User: Which surface of the bacterial HigA family addiction module antidote protein does this nanobody cover?

Target: MKDLQDMVHGRKTRPAHPGEVISDILEDLEMTQTNFAEILGVSRRTVNEIIQGRRPVTVDMAIRIGKALGNGPQLWLNLQQKVDIWDAIQAHEEDYSKVTTIAS

Starting nanobody: EVQLVESGGGVVQPGGSLRLSCAASGFTIRASLMYWYRQAAGIERELIASILARSAIEYADSVKGRFTISRDNSENTMYLQMNSLRAEDTGLYYCVKDGFSGDVLRIAEDVWGQGTLVTVSS

Here is the predicted structure of the unmutated complex.
Amino acid sequence: MKDLQDMVHGRKTRPAHPGEVISDILEDLEMTQTNFAEILGVSRRTVNEIIQGRRPVTVDMAIRIGKALGNGPQLWLNLQQKVDIWDAIQAHEEDYSKVTTIAS
Amino acid sequence: EVQLVESGGGVVQPGGSLRLSCAASGFTIRASLMYWYRQAAGIERELIASILARSAIEYADSVKGRFTISRDNSENTMYLQMNSLRAEDTGLYYCVKDGFSGDVLRIAEDVWGQGTLVTVSS
């Protein structure tokens, strides 16, 4: 997935969690979470928690979702990383600002 | 065979609007990561918009607020609505499909259309 902007630099709002994107796609497919879970070979609870933003998309889940939807695992890992970086920066900006860039 | 065909380019005055279309064949755009790029003469290609889903749309700062990416899954077609066009928007516009689709265990190259020319002149 190509990033048009620095994931945290210049953004004003939180990037979409992978679960929000999955929810949109399932709506377009007219597919239930239960049916999607069956396709992925995981529990319905796992799918629901990802969609609700309570469970991260792991490497294992990224592979399963990417295979099922035909868009590959890297896309899902990138979406998860983007939201994780945003959340970390929002929570710990002061601590991170103390880290200095090494001169080249 | 995966193919992308852009259309809708033309000549418009500054402040005008154009709608570009990208007709896809050989795959479904519904769950594909798709891009719009543009290239002005003598300049490297610029990524200007991407779409995966309604909640996963991104724009370059240079076009944000003026351009809107969308798709029609039933027509297997992606669009770029370009409003408030400026002289610097002149260029060849490409639609692009992200290559990492289909076989999760095999990386494929991005697929590019031939481009459609947009000229903004007074």

Advisor: It covers a mostly helical patch where the target's hydrophobic Val21 and Leu75 meet acidic Asp24, Glu27 and Asp28, plus the loop around Asn71 and the N-terminal tail. Numbering is sequential along each chain. All structures and binding effects here are computed predictions, not measurements.

User: Would E58W with V104W hurt how this binder sticks? Its Glu58 touches target Leu4 and forms salt bridges with Arg11 and Lys82, while its Val104 rests against target Lys67.

Advisor: No, likely no real effect, so the parent, meaning the best design so far, stays. Trp58 meets target Asp3 and Asp6, hydrogen bonding to the Asp3 backbone, and Trp104 meets target Pro73. These contacts may offset the lost salt bridges.

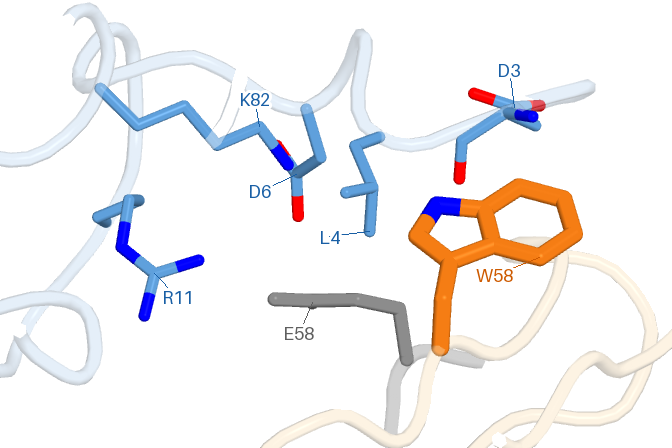
E58W, old side chain gray and new orange, with target Asp3, Leu4, Asp6, Arg11 and Lys82 in blue. Dashes in these pictures mark polar contacts in a single prediction; the text goes by what most predictions agree on, which may be fewer bonds.

User: Does S50T improve or worsen binding? Ser50 only grazes target Leu4.

Advisor: Neither; it looks neutral in the predictions and is set aside. Threonine's extra methyl brings closer contact with Leu4, but binder Ser55 loses a hydrogen bond and binder Glu58 nears the like-charged target Asp3, perhaps cancelling any benefit.

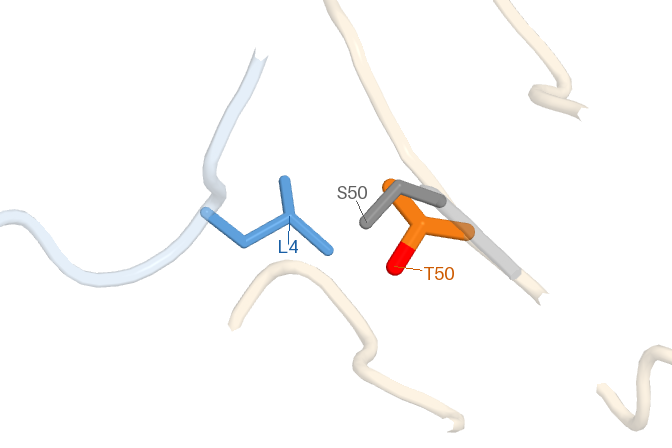
S50T beside target Leu4.

User: Would R54Y with G102T tighten or loosen the grip? Arg54 forms salt bridges with target Asp24, Glu27 and Asp28, and Gly102 brushes target Gly70.

Advisor: Loosen it greatly, by prediction. The mutant cannot be placed reliably on the target. Removing a positive charge from that acidic patch is a plausible cause, though G102T may contribute.

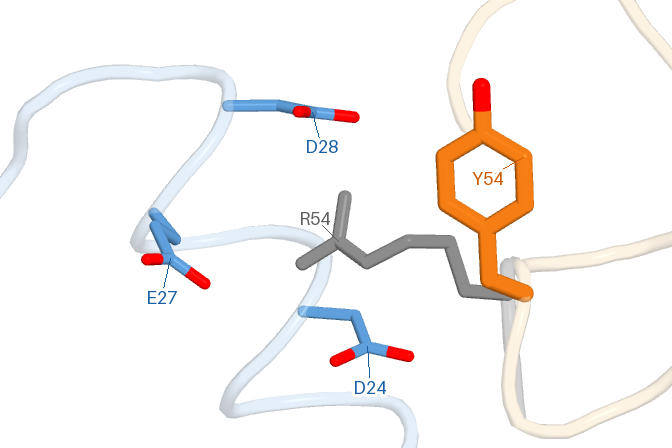
R54Y with target Asp24, Glu27 and Asp28.

User: Is the S55W, D98Y mutant worse at binding than the parent? Ser55 hydrogen bonds to target Asp24 and the Val21 backbone; binder Asp98 has no consistent partner.

Advisor: Yes, it is predicted to be worse. Its pose is uncertain, but tryptophan may be too bulky for serine's close polar fit. The two mutations' effects cannot be separated.

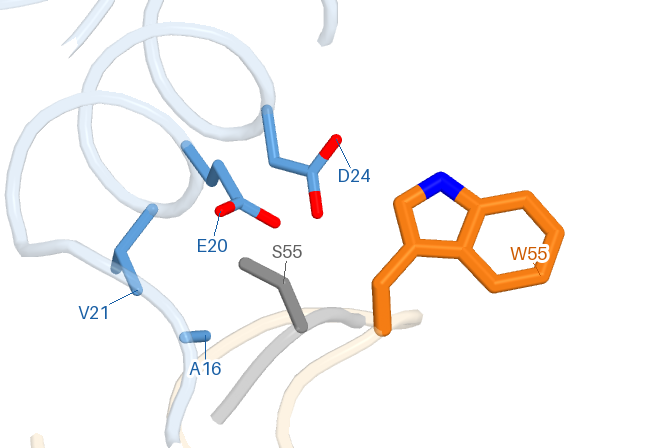
S55W with target Ala16, Glu20, Val21 and Asp24.

User: I'm thinking about S55W with S50M instead, replacing the serines by target Asp24 and Leu4, respectively. Worth it?

Advisor: Probably not; binding is predicted to fall sharply, again without a dependable pose. Suspicion falls on the shared Trp55, although neither mutant isolates it.

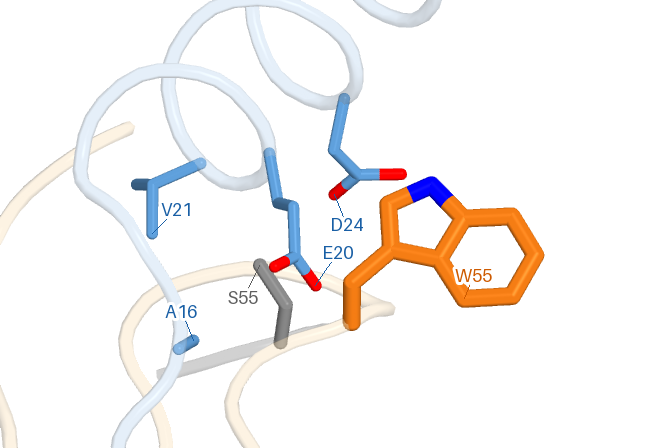
S55W in this pairing, with target Ala16, Glu20, Val21 and Asp24.

User: Would F100N hurt binding? Phe100, in CDR3, lies against target Asn71, Gly72 and Pro73.

Advisor: No, it should help, actually, and this mutant becomes the parent. Asn100 only skims the target, but binder Ser101 gains a backbone-to-backbone hydrogen bond with target Gly72. Removing the ring may let the two loops approach each other.

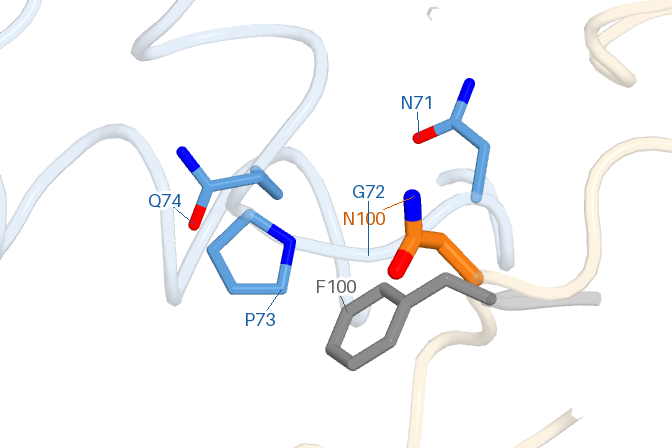
F100N with target Asn71, Gly72, Pro73 and Gln74.

User: Can you tell me whether L33I with Y35V improves or worsens binding? In this parent, Leu33 touches target Met1, and Tyr35 hydrogen bonds to the backbone of target Lys2.

Advisor: It worsens predicted binding considerably. Ile33 contacts target Leu75 instead, and Val35 has no lasting contact. The shorter reach of these branched side chains may release the target's tail.

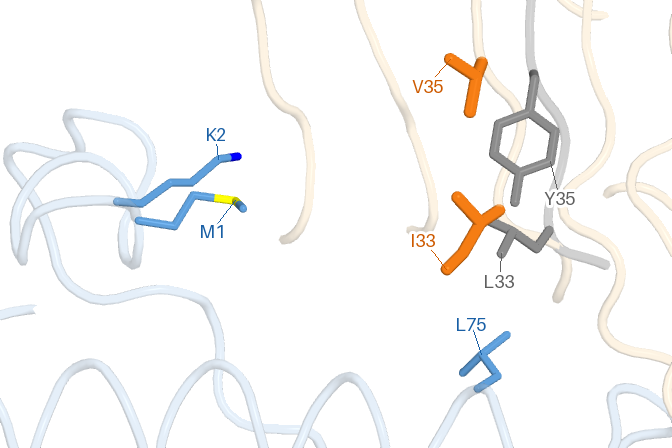
L33I and Y35V with target Met1, Lys2 and Leu75.

User: Would V104L tighten or loosen the grip? Val104 now rests on target Pro73.

Advisor: Neither, likely, so the parent stays. Leucine meets the same proline, and its extra length seems to add little.

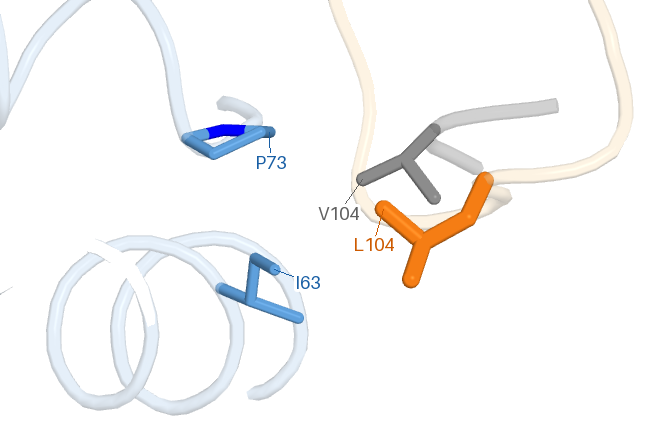
V104L with target Ile63 and Pro73.

User: Is the A31V, S101D mutant worse than the parent? Ala31 and Ser101 hydrogen bond through their backbones to target Asn71 and Gly72, respectively.

Advisor: No, they are predicted to be comparable, and the parent is kept. Both bonds survive, as backbone bonds often can. Val31 reaches target Leu69 and binder Leu33 meets target Leu75, while binder Ala56 leaves target Val21, possibly an even trade.

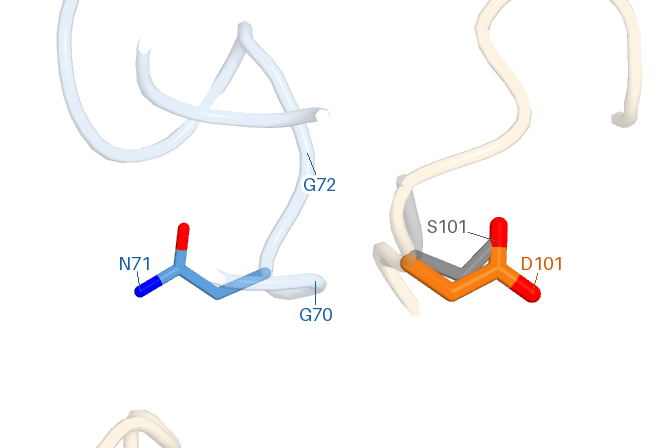
S101D with target Gly70, Asn71 and Gly72.

User: Is A53V with S101Q worth it? Ala53 sits against target Asp24, and Ser101 has that bond to target Gly72.

Advisor: Probably not; a large drop in binding is predicted. Val53 touches target Val21, Asp24 and Ile25, but Gln101 loses the backbone bond. Either that loss or crowding against the helix could be responsible.

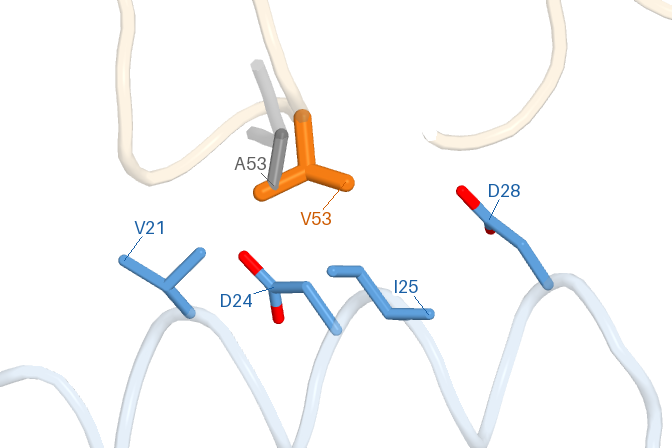
A53V with target Val21, Asp24, Ile25 and Asp28.

User: Would Y35H with L52I hurt? Tyr35 bonds to the backbone of target Lys2, and Leu52 nestles against target Val21 and Leu75.

Advisor: Yes, it's predicted to hurt. Ile52 keeps those partners and adds target Leu79, whereas His35 loses the tail. Histidine may be too short to reach, though isoleucine's different branching could also matter.

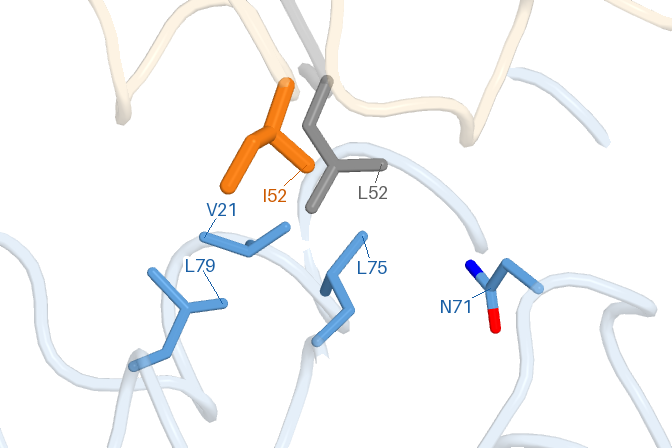
L52I with target Val21, Asn71, Leu75 and Leu79.

User: Does A31V with S101T improve or worsen binding? The old residues make those backbone bonds to target Asn71 and Gly72.

Advisor: It improves predicted binding, and both mutations enter the parent. The bonds persist, and Val31 adds hydrophobic contact with target Leu29. Since A31V with S101D looks neutral, threonine seems to suit this pairing better than aspartate, though its own contacts don't show why.

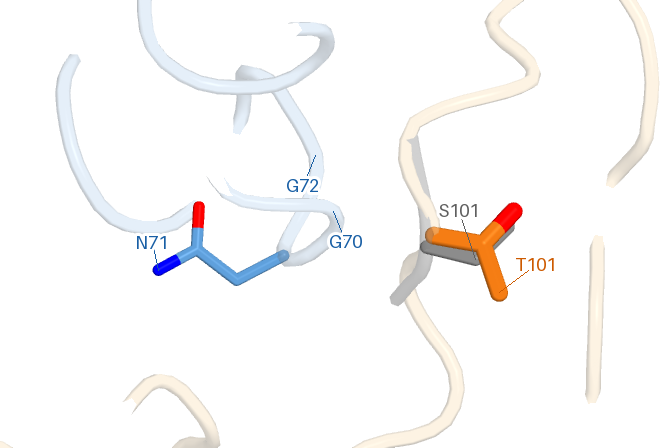
S101T with target Gly70, Asn71 and Gly72.

User: Would A53Y with Y59W tighten or loosen the grip? Ala53 now lightly touches target Val21, Asp24 and Ile25, and binder Tyr59 grazes target Leu4.

Advisor: It is expected to loosen it greatly. Trp59 still only grazes Leu4. Tyr53 presses against the helix and hydrogen bonds to target Asp28, but binder Arg54 loses its salt bridge there and binder Ala56 leaves target Val21. The larger ring may displace its CDR2 neighbors.

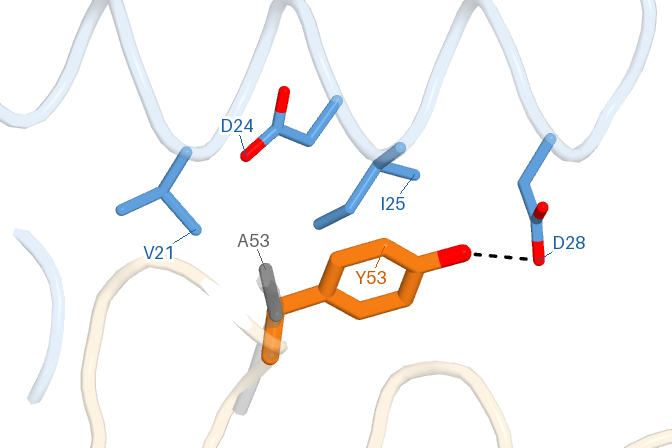
A53Y with target Val21, Asp24, Ile25 and Asp28.

User: Is the V31L, Y35E mutant worse than the parent? Val31 contacts target Leu29 and Asn71, and Tyr35 lies along target Lys2.

Advisor: Yes, it is computed to be worse. Leu31 keeps the backbone bond but loses Leu29, and Glu35 finds no stable partner. Binder Leu47, Asp98 and Asp110 also lose contact with target Lys2, the aspartates giving up salt bridges, so the tail may be slipping away.

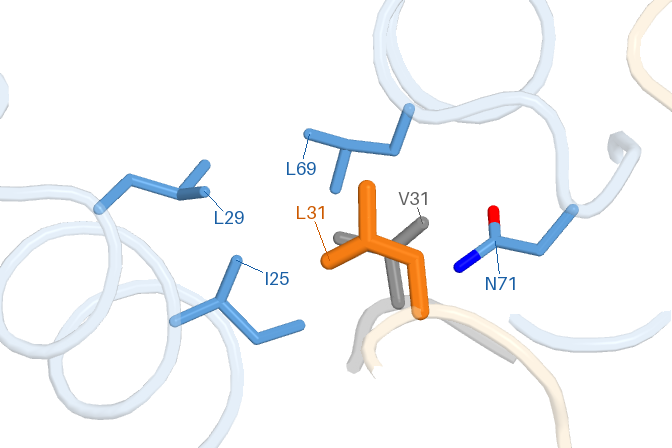
V31L with target Ile25, Leu29, Leu69 and Asn71.

User: I'm considering A56D, where alanine touches target Val21. Worth it?

Advisor: Not for binding; no change is expected, and alanine stays. Asp56 only brushes target Val21, Leu79 and Lys82. The lysine's nearby positive charge might compensate for looser packing, although no salt bridge appears.

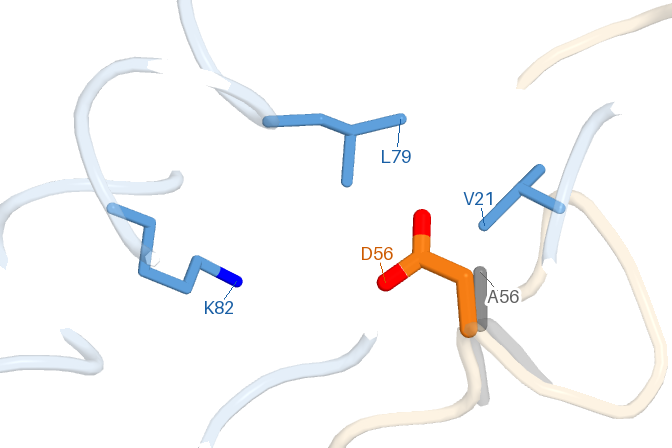
A56D with target Val21, Leu79 and Lys82.

User: Would T28D with V104L hurt how it sticks? Binder Thr28 has no regular target contact, and Val104 rests on target Pro73.

Advisor: No, it is predicted to help, and both are kept. Leu104 stays on Pro73, and binder Asp28 just reaches target Leu29. Nearby, binder Arg30 now lies against target Asp28 and hydrogen bonds to its backbone, while binder Val31 adds target Leu69. V104L alone looks neutral in an earlier parent, so T28D may help by settling CDR1, but no mutant isolates it.

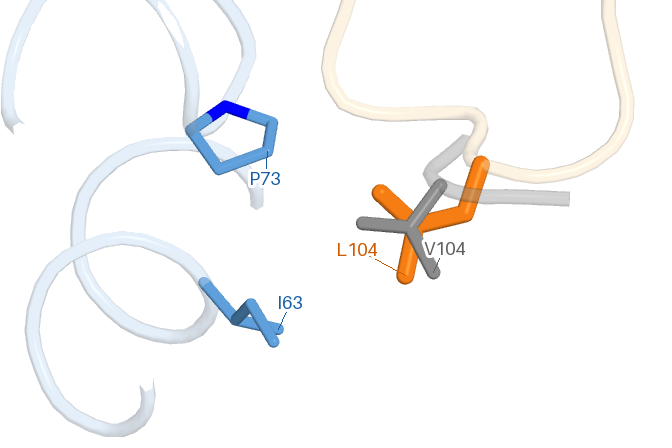
V104L in this pairing, with target Ile63 and Pro73.

User: Which design ranks highest overall?

Advisor: That last mutant, carrying T28D, A31V, F100N, S101T and V104L. It is predicted to bind far better than the start, with a confidently modelled interface.

Its sequence: EVQLVESGGGVVQPGGSLRLSCAASGFDIRVSLMYWYRQAAGIERELIASILARSAIEYADSVKGRFTISRDNSENTMYLQMNSLRAEDTGLYYCVKDGNTGDLLRIAEDVWGQGTLVTVSS

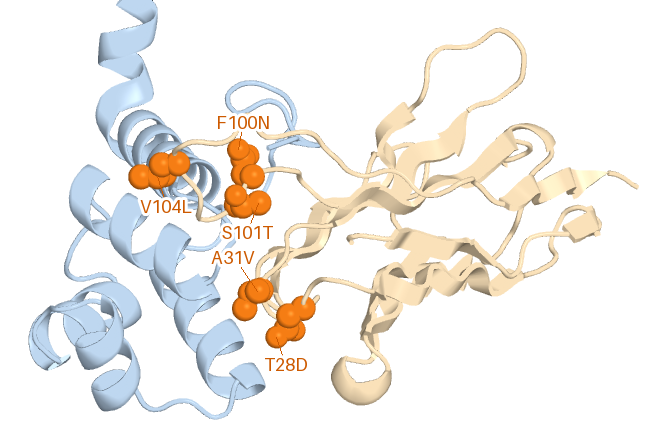
The final complex, target pale blue and binder pale orange, with side chains that differ from the start as orange spheres.

User: What does this target want from a binder?

Advisor: In CDR2, the predictions favor positive Arg54 facing target Asp24, Glu27 and Asp28, flanked by small Ala53 and hydrogen-bonding Ser55. Hydrophobic Leu52 covers target Val21, Ile25 and Leu75.

In CDR1, they favor Arg30 against target Asp28 and Leu29, a compact hydrophobic Val31 by target Leu29 and Leu69, and Tyr35 long enough to reach target Lys2. In CDR3, they prefer asparagine to phenylalanine at 100, with Thr101 keeping the backbone bond to target Gly72. Binder positions 50, 56, 58 and 104 tolerate some change.

The predictions argue against enlarging binder residues 53 or 55, removing the charge at 54, or replacing Tyr35, though each warning rests on paired mutations. Extra contacts appear to be of little use when they cost existing hydrogen bonds or salt bridges.